Side Chains at an Interface: A Nanobody Against an SCP2 Domain-Containing Protein

The target is an SCP2 domain-containing protein from Chloroflexota.

Target sequence: MPVYQSAEQFYTVMKKVFEGVAQQPEHVDAFMHSNLVVRMNVTNPDAEILLDGRQPPLEVFFGPRPGRANIEIALSADLLHALWMGIESTRQAFFDGRIQTRGNLLKAMPLIEVFLAAERIYPSIARDHGLLDQS

Starting nanobody, the first running best: EVQLVESGGGLVQPGGSLRLSCTTSTSILIFNSTGWYRQAPGKQRELVASITSDGRLNYADSMKGRFTISRDNARNTVFLEMNNLTTEDTAVYYCNASTLEGGTLFKLYWGQGTQVTVSS

The predicted pose of the binder on its target:
Amino acid sequence: MPVYQSAEQFYTVMKKVFEGVAQQPEHVDAFMHSNLVVRMNVTNPDAEILLDGRQPPLEVFFGPRPGRANIEIALSADLLHALWMGIESTRQAFFDGRIQTRGNLLKAMPLIEVFLAAERIYPSIARDHGLLDQS
Amino acid sequence: EVQLVESGGGLVQPGGSLRLSCTTSTSILIFNSTGWYRQAPGKQRELVASITSDGRLNYADSMKGRFTISRDNARNTVFLEMNNLTTEDTAVYYCNASTLEGGTLFKLYWGQGTQVTVSS
């Protein structure tokens, strides 16, 4: 059973997550100096998030957006939930291919820091949105 | 373009009070939230208090009852009133504000911070 019932629910939660990530400057600074533009392509539900790390402030776009990114990643929303709940290892998922990556993976370390910042706050956000009993 | 400027920090005795101000360079009404965070040496930045555009308040548990966030929309200013200060409140205090343009573009802005030192 999918963790998220709709893209609308997914975006509602993601907006809260990235608001909280942006408030952890020690985990976002590397991304803001990386000159990376990252597209997250999410399935089940289908969703897109673009993270623009070329200059402050951090910009996060929610929804389909044309154009190119330096790095594109693809994963299901169920995997994203498992990563940010701490059930699956974020670092291993990037390096063992469970997160599909287009672009230079060796330059993805700032993105991994962003994901770790999300992991710190996601469990409480997921609880607040009724997502914890859906595994 | 968007700038946040904190003021009102300084040296204060234990048990004392301070009022911090954060003035925005734009209308405060464009922000979906504004808030105060602090960072003591060697610690991570932590929430103190926040206020949403619809007036919903959020305080960290350790600050409840001592600190009050408020907003003056006409002056584009967010305030933090801090009472019964202790040395544990010594930190740099940062204002932040977020926008969500068209419901799809998120940005979060930070000020440079103002130092609060509680010392006898």

Every structure here, and every gain, loss or neutral result, is a computational estimate and not a measurement. Residues are numbered sequentially along each chain.

The first candidate carries F106K, a replacement in the middle of the binder's CDR3 loop. In comparison to the running best, the binder carrying F106K shows a large predicted loss of affinity for the target. In the starting design, F106 packs against the target's E19, A22 and V60, and its backbone hydrogen-bonds with the backbone of V60. With lysine, the model settles on no trustworthy pose, so no new contacts can be read. A likely reason is that a charged, flexible chain is a poor substitute for an aromatic ring beside A22 and V60. The starting design stays the running best.

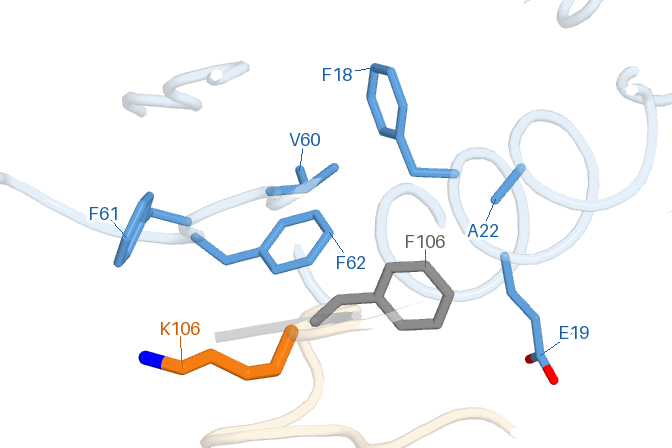
Close-up of F106K laid onto the earlier design's pose, with the old side chain gray, the new one orange and the target's F18, E19, A22, V60, F61 and F62 blue. These views use one predicted model apiece and draw its polar contacts as dashes; a bond that most other predictions lack is treated as absent in the text.

The next candidate carries G103D, also in CDR3. The interface with the target after G103D is predicted to be about as stable as before. G103 has no side chain to offer, but its backbone hydrogen-bonds to the target's K15. D103 keeps that bond and adds a salt bridge with K15. Opposite charges suit each other here, yet the extra contact brings no predicted benefit, and the contacts do not say why. G103 is kept.

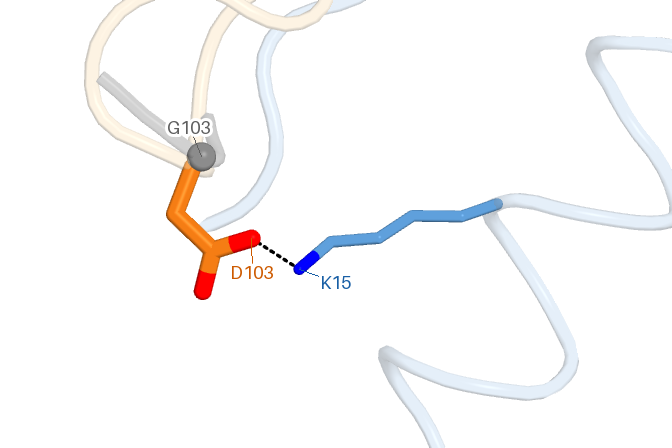
Close-up of G103D, with the target's K15.

Now two neighbors in CDR3 change together, L105W and F106N. It would seem that this pair leaves predicted affinity for the target much lower. Before, L105 packs on the target's F61, while F106 makes the contacts already described. Afterward the modelled pose is too uncertain to interpret. Asparagine is small and polar, so it probably cannot replace the packing of F106, but the pair does not show how much of the loss belongs to L105W. Neither replacement is carried forward.

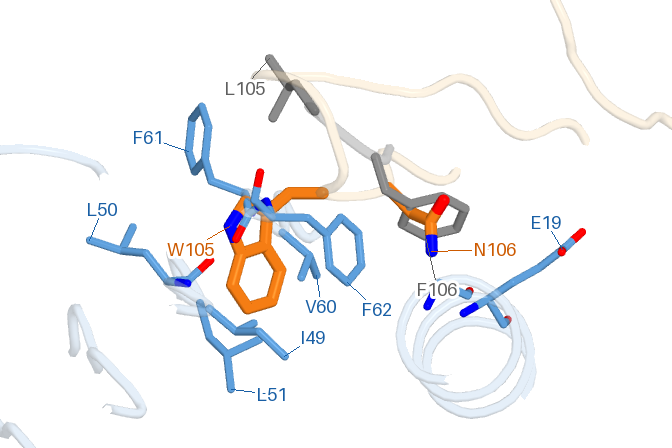
Close-up of L105W and F106N laid onto the earlier design's pose, with the target's K15, E19, I49, L50, L51, V60, F61 and F62.

K107D comes next, one position further along CDR3. In comparison to the running best, the binder carrying K107D shows a large predicted loss of affinity for the target. K107 packs on the target's P57 and E59 and forms a salt bridge with E59. Aspartate reverses the charge, and the model no longer finds a dependable pose. The simplest inference is that a negative side chain is unwelcome beside the negative E59. K107 stays.

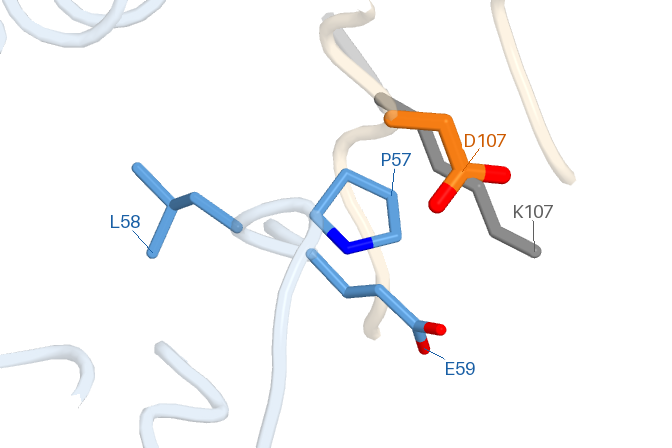
Close-up of K107D laid onto the earlier design's pose, with the target's P57, L58 and E59.

The following candidate pairs T99S with T104R, both in CDR3. The interface with the target after these replacements is plausibly more stable, by a plain predicted margin. Residue 99 has no steady contact with the target before or after. T104 offers only a backbone-to-backbone hydrogen bond with F62; R104 keeps it and also packs on F61 and F62. The longer side chain probably helps by covering more of these two aromatic residues, though the replacements were not tested apart. Both are carried forward in the new running best.

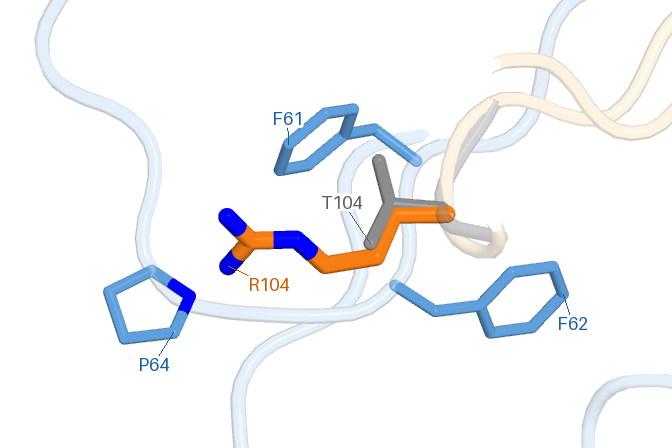
Close-up of T104R, with the target's F61, F62 and P64.

On this background, F106R and K107D are introduced together. It would seem that the pair leaves predicted affinity for the target far lower. F106 was packing on the target's E19, A22 and V60, and K107 on P57 and E59. Neither new side chain can be placed with confidence. Arginine lacks phenylalanine's nonpolar ring, and aspartate again brings negative charge toward E59; either could contribute, and this candidate cannot divide the blame. The running best is unchanged.

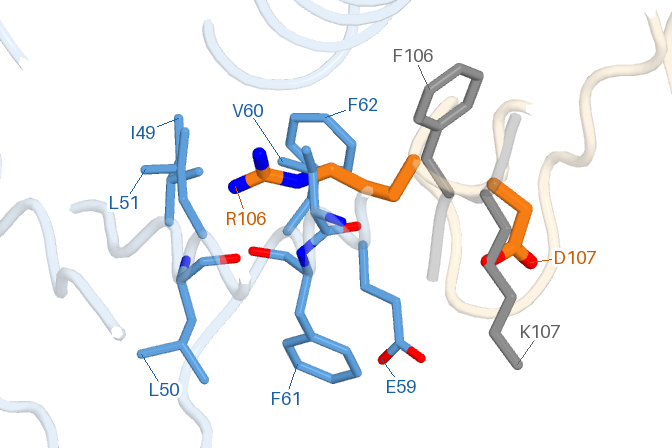
Close-up of F106R and K107D laid onto the earlier design's pose, with the target's I49, L50, L51, E59, V60, F61 and F62.

L100M and F106L, both in CDR3, are milder replacements, nonpolar for nonpolar. In comparison to the running best, the binder carrying them shows a plain predicted loss of affinity for the target. L100 has only slight contact with the target's K15 and F62, whereas M100 packs on K15, E19 and F62. L106 keeps the backbone bond with V60 and the packing on E19 and V60, but exchanges A22 for F18. The loss may reflect the missing aromatic ring at 106, since M100 appears to gain contacts, but the two effects are not separated. Both replacements are dropped.

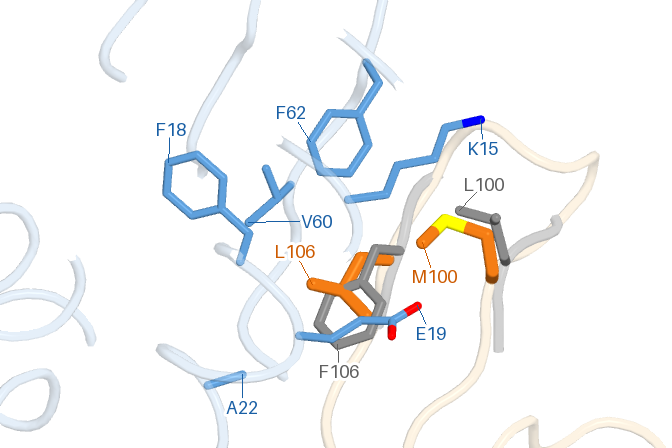
Close-up of L100M and F106L, with the target's K15, F18, E19, A22, V60 and F62.

G103E and Y109D come next, at two CDR3 positions. The interface with the target after this pair is plausibly much less stable. E103 gains a salt bridge with the target's K15 and a backbone-to-backbone bond with F62, in place of the backbone bond from G103 to K15. Y109 had packed on P57; D109 instead hydrogen-bonds to H33 and packs on P56. The whole pose shifts, and the binder's R104 loses its packing and backbone bond with F62, while Y37 loses its hydrogen bond to Q23. One good charge pairing seems unable to compensate for that disruption, whichever replacement causes it. Neither is kept.

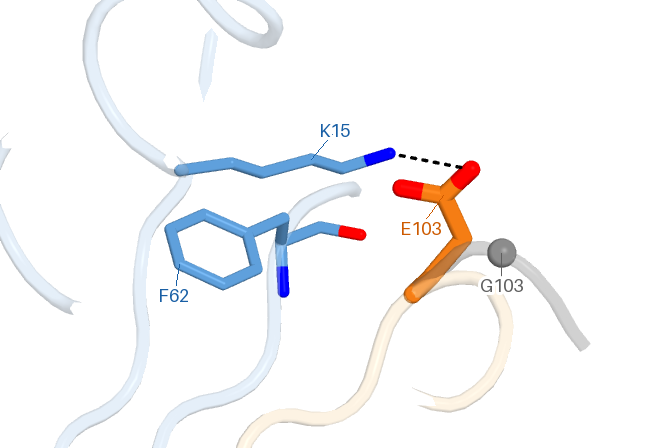
Close-up of G103E, with the target's K15 and F62.

S33P moves attention to the binder's CDR1. It would seem that S33P leaves predicted affinity for the target about where it was. S33 lightly contacts the target's E19, and P33 packs on it more firmly. Elsewhere, the binder's R45 gains a salt bridge with D29 and S53 gains hydrogen bonds to K16 and E19, but Y37 loses its bond to Q23 and R104 its packing on F62. These gains and losses may roughly cancel. S33 remains.

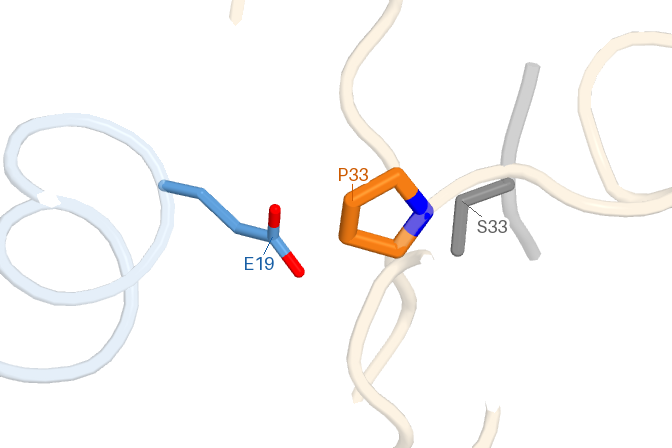
Close-up of S33P, with the target's E19.

L108N replaces a CDR3 leucine. In comparison to the running best, the binder carrying L108N shows a large predicted loss of affinity for the target. L108 packs on the target's A22 and Q23; with N108, no reliable pose emerges. A polar amide is probably a poor exchange for a nonpolar side chain next to A22. L108 is retained.

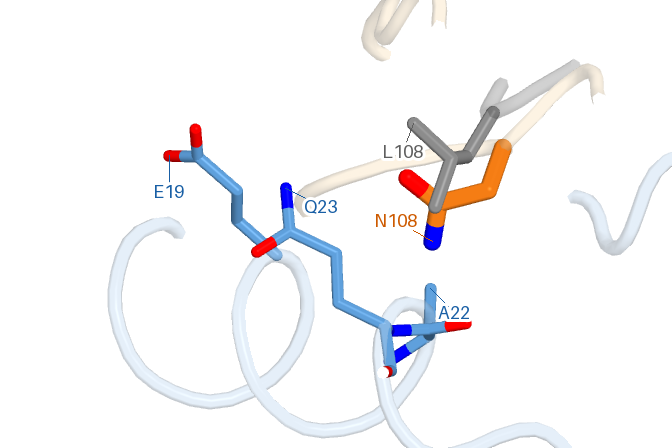
Close-up of L108N laid onto the earlier design's pose, with the target's E19, A22 and Q23.

The next candidate joins S33R in CDR1 with F106W in CDR3. The interface with the target after these replacements is plausibly more stable, again by a plain predicted margin. R33 forms a salt bridge with the target's E19 and packs on Q23, where S33 did little. W106 keeps everything F106 had, adds packing on L58 and hydrogen-bonds to E19. Opposite charge at 33 and a larger aromatic surface at 106 both fit the result, but their shares are unknown. Both are carried forward.

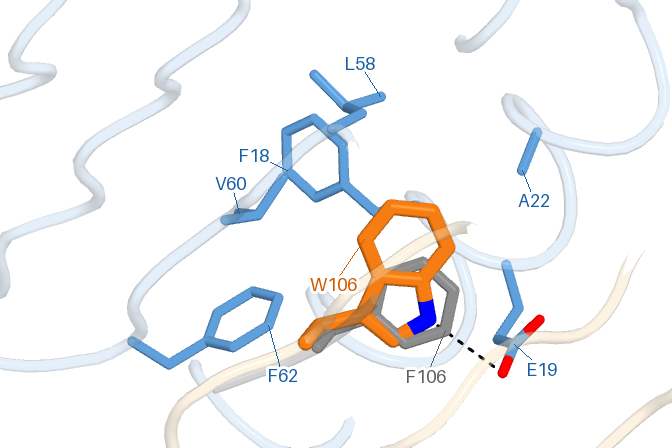
Close-up of F106W, with the target's F18, E19, A22, L58, V60 and F62.

G103P and W106L are then tried together in CDR3. It would seem that this pair leaves predicted affinity for the target far lower. G103 had its backbone bond to the target's K15, and W106 its broad packing and its bond to E19. The model now gives no pose worth reading. Leucine is smaller than tryptophan and cannot hydrogen-bond through its side chain, which may matter, but rigid proline at 103 could be equally responsible. Neither is adopted.

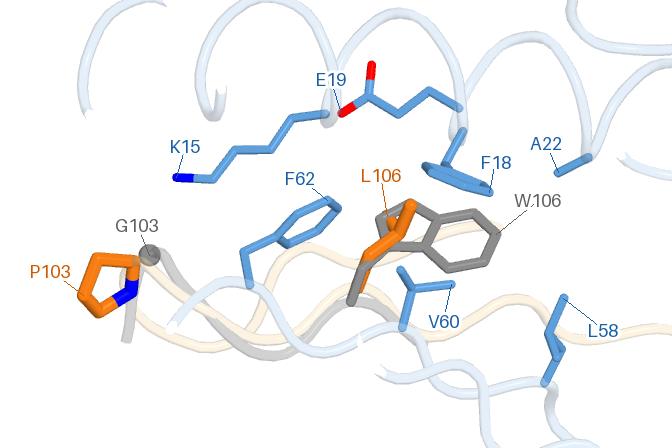
Close-up of G103P and W106L, with the target's K15, F18, E19, A22, L58, V60 and F62.

L108I is a subtle replacement, one isomer for another. In comparison to the running best, the binder carrying L108I shows a large predicted loss of affinity for the target. I108 keeps the packing on the target's A22 and the backbone bond with L58. Elsewhere, the binder's N58 and S98 lose hydrogen bonds to Q23 and E19, and L100 its packing on K15, while W106 gains contacts with K15 and F62. These modest exchanges do not really explain so large a drop. L108 stays.

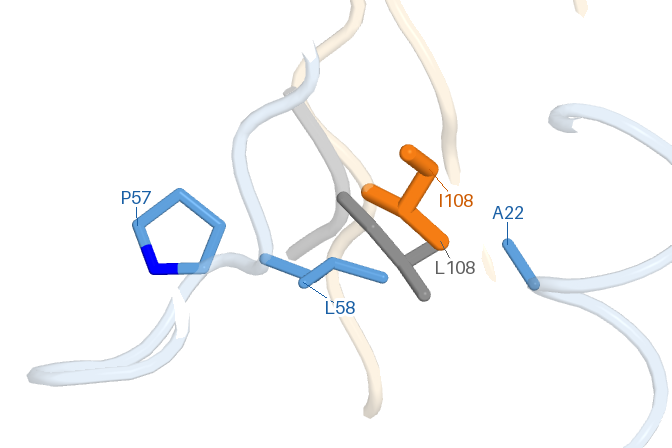
Close-up of L108I, with the target's A22, P57 and L58.

G103D now returns, on a background that includes R33, R104 and W106. The interface with the target after G103D is plausibly more stable this time, by a plain predicted margin. As before, D103 keeps the backbone bond to the target's K15 and adds a salt bridge with it. The attraction of opposite charges fits the gain, but the contacts do not show why it counts here and not in the starting design. D103 is carried forward.

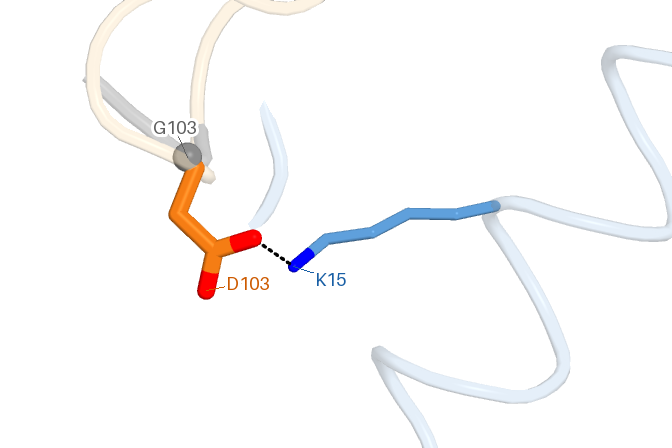
Close-up of G103D in the later background, with the target's K15.

R33N in CDR1 and S98E at the start of CDR3 are introduced together. It would seem that the pair leaves predicted affinity for the target lower, by a plain margin. R33 hydrogen-bonds to and packs on the target's Q23; N33 has only slight contact there. S98 hydrogen-bonds to E19, whereas E98 sits against it with the same negative charge. The binder's W106 also loses its contacts with E19, and R45 its salt bridge with D29. Repulsion between E98 and E19 is a reasonable suspect, though not an isolated one. Both replacements are rejected.

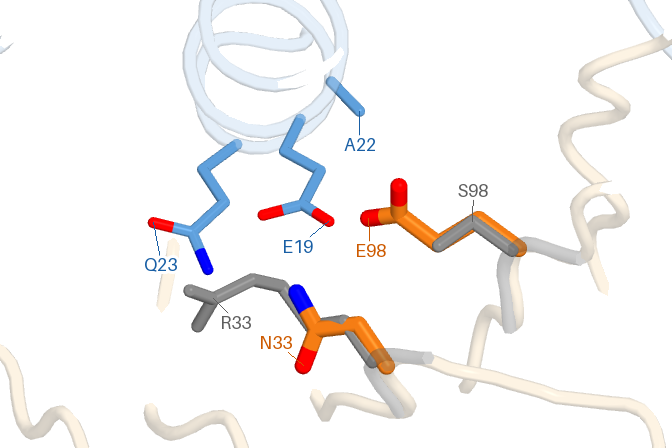
Close-up of R33N and S98E, with the target's E19, A22 and Q23.

The overall best is therefore the design with S33R, T99S, G103D, T104R and F106W, predicted to be far better than the starting nanobody.

Final nanobody: EVQLVESGGGLVQPGGSLRLSCTTSTSILIFNRTGWYRQAPGKQRELVASITSDGRLNYADSMKGRFTISRDNARNTVFLEMNNLTTEDTAVYYCNASSLEGDRLWKLYWGQGTQVTVSS

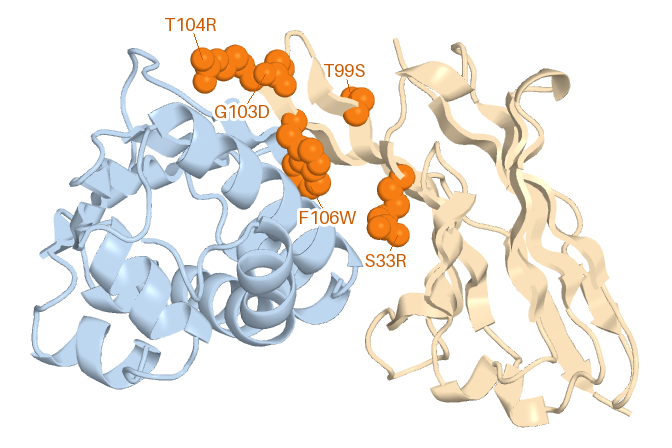
The whole final complex, with the target pale blue, the binder pale orange and the side chains that differ from the start shown as orange spheres.

What does this target want from a binder? The predictions favor a CDR3 that carries most of the interface. Position 106 favors a large aromatic side chain against the target's E19, A22, L58 and V60: lysine alone fails there, and asparagine, arginine and leucine appear only in losing combinations. Position 108 favors leucine specifically, since asparagine and even isoleucine lose heavily on their own. Position 107 favors lysine near E59, and aspartate is best avoided. Position 104 appears to suit arginine, which can lie along F61 and F62, though it was tested only alongside T99S.

Charge should complement the target. Aspartate at 103 suits K15, but its predicted value depends on the rest of the design, and glutamate there fared badly in company with Y109D. Arginine at 33 looks favorable near E19 and Q23, with the caution that it arrived with F106W. Adding negative charge at 98, facing E19, is probably unwise. Finally, a new contact is no guarantee of a predicted gain: it has to come without disturbing the contacts already holding the pose.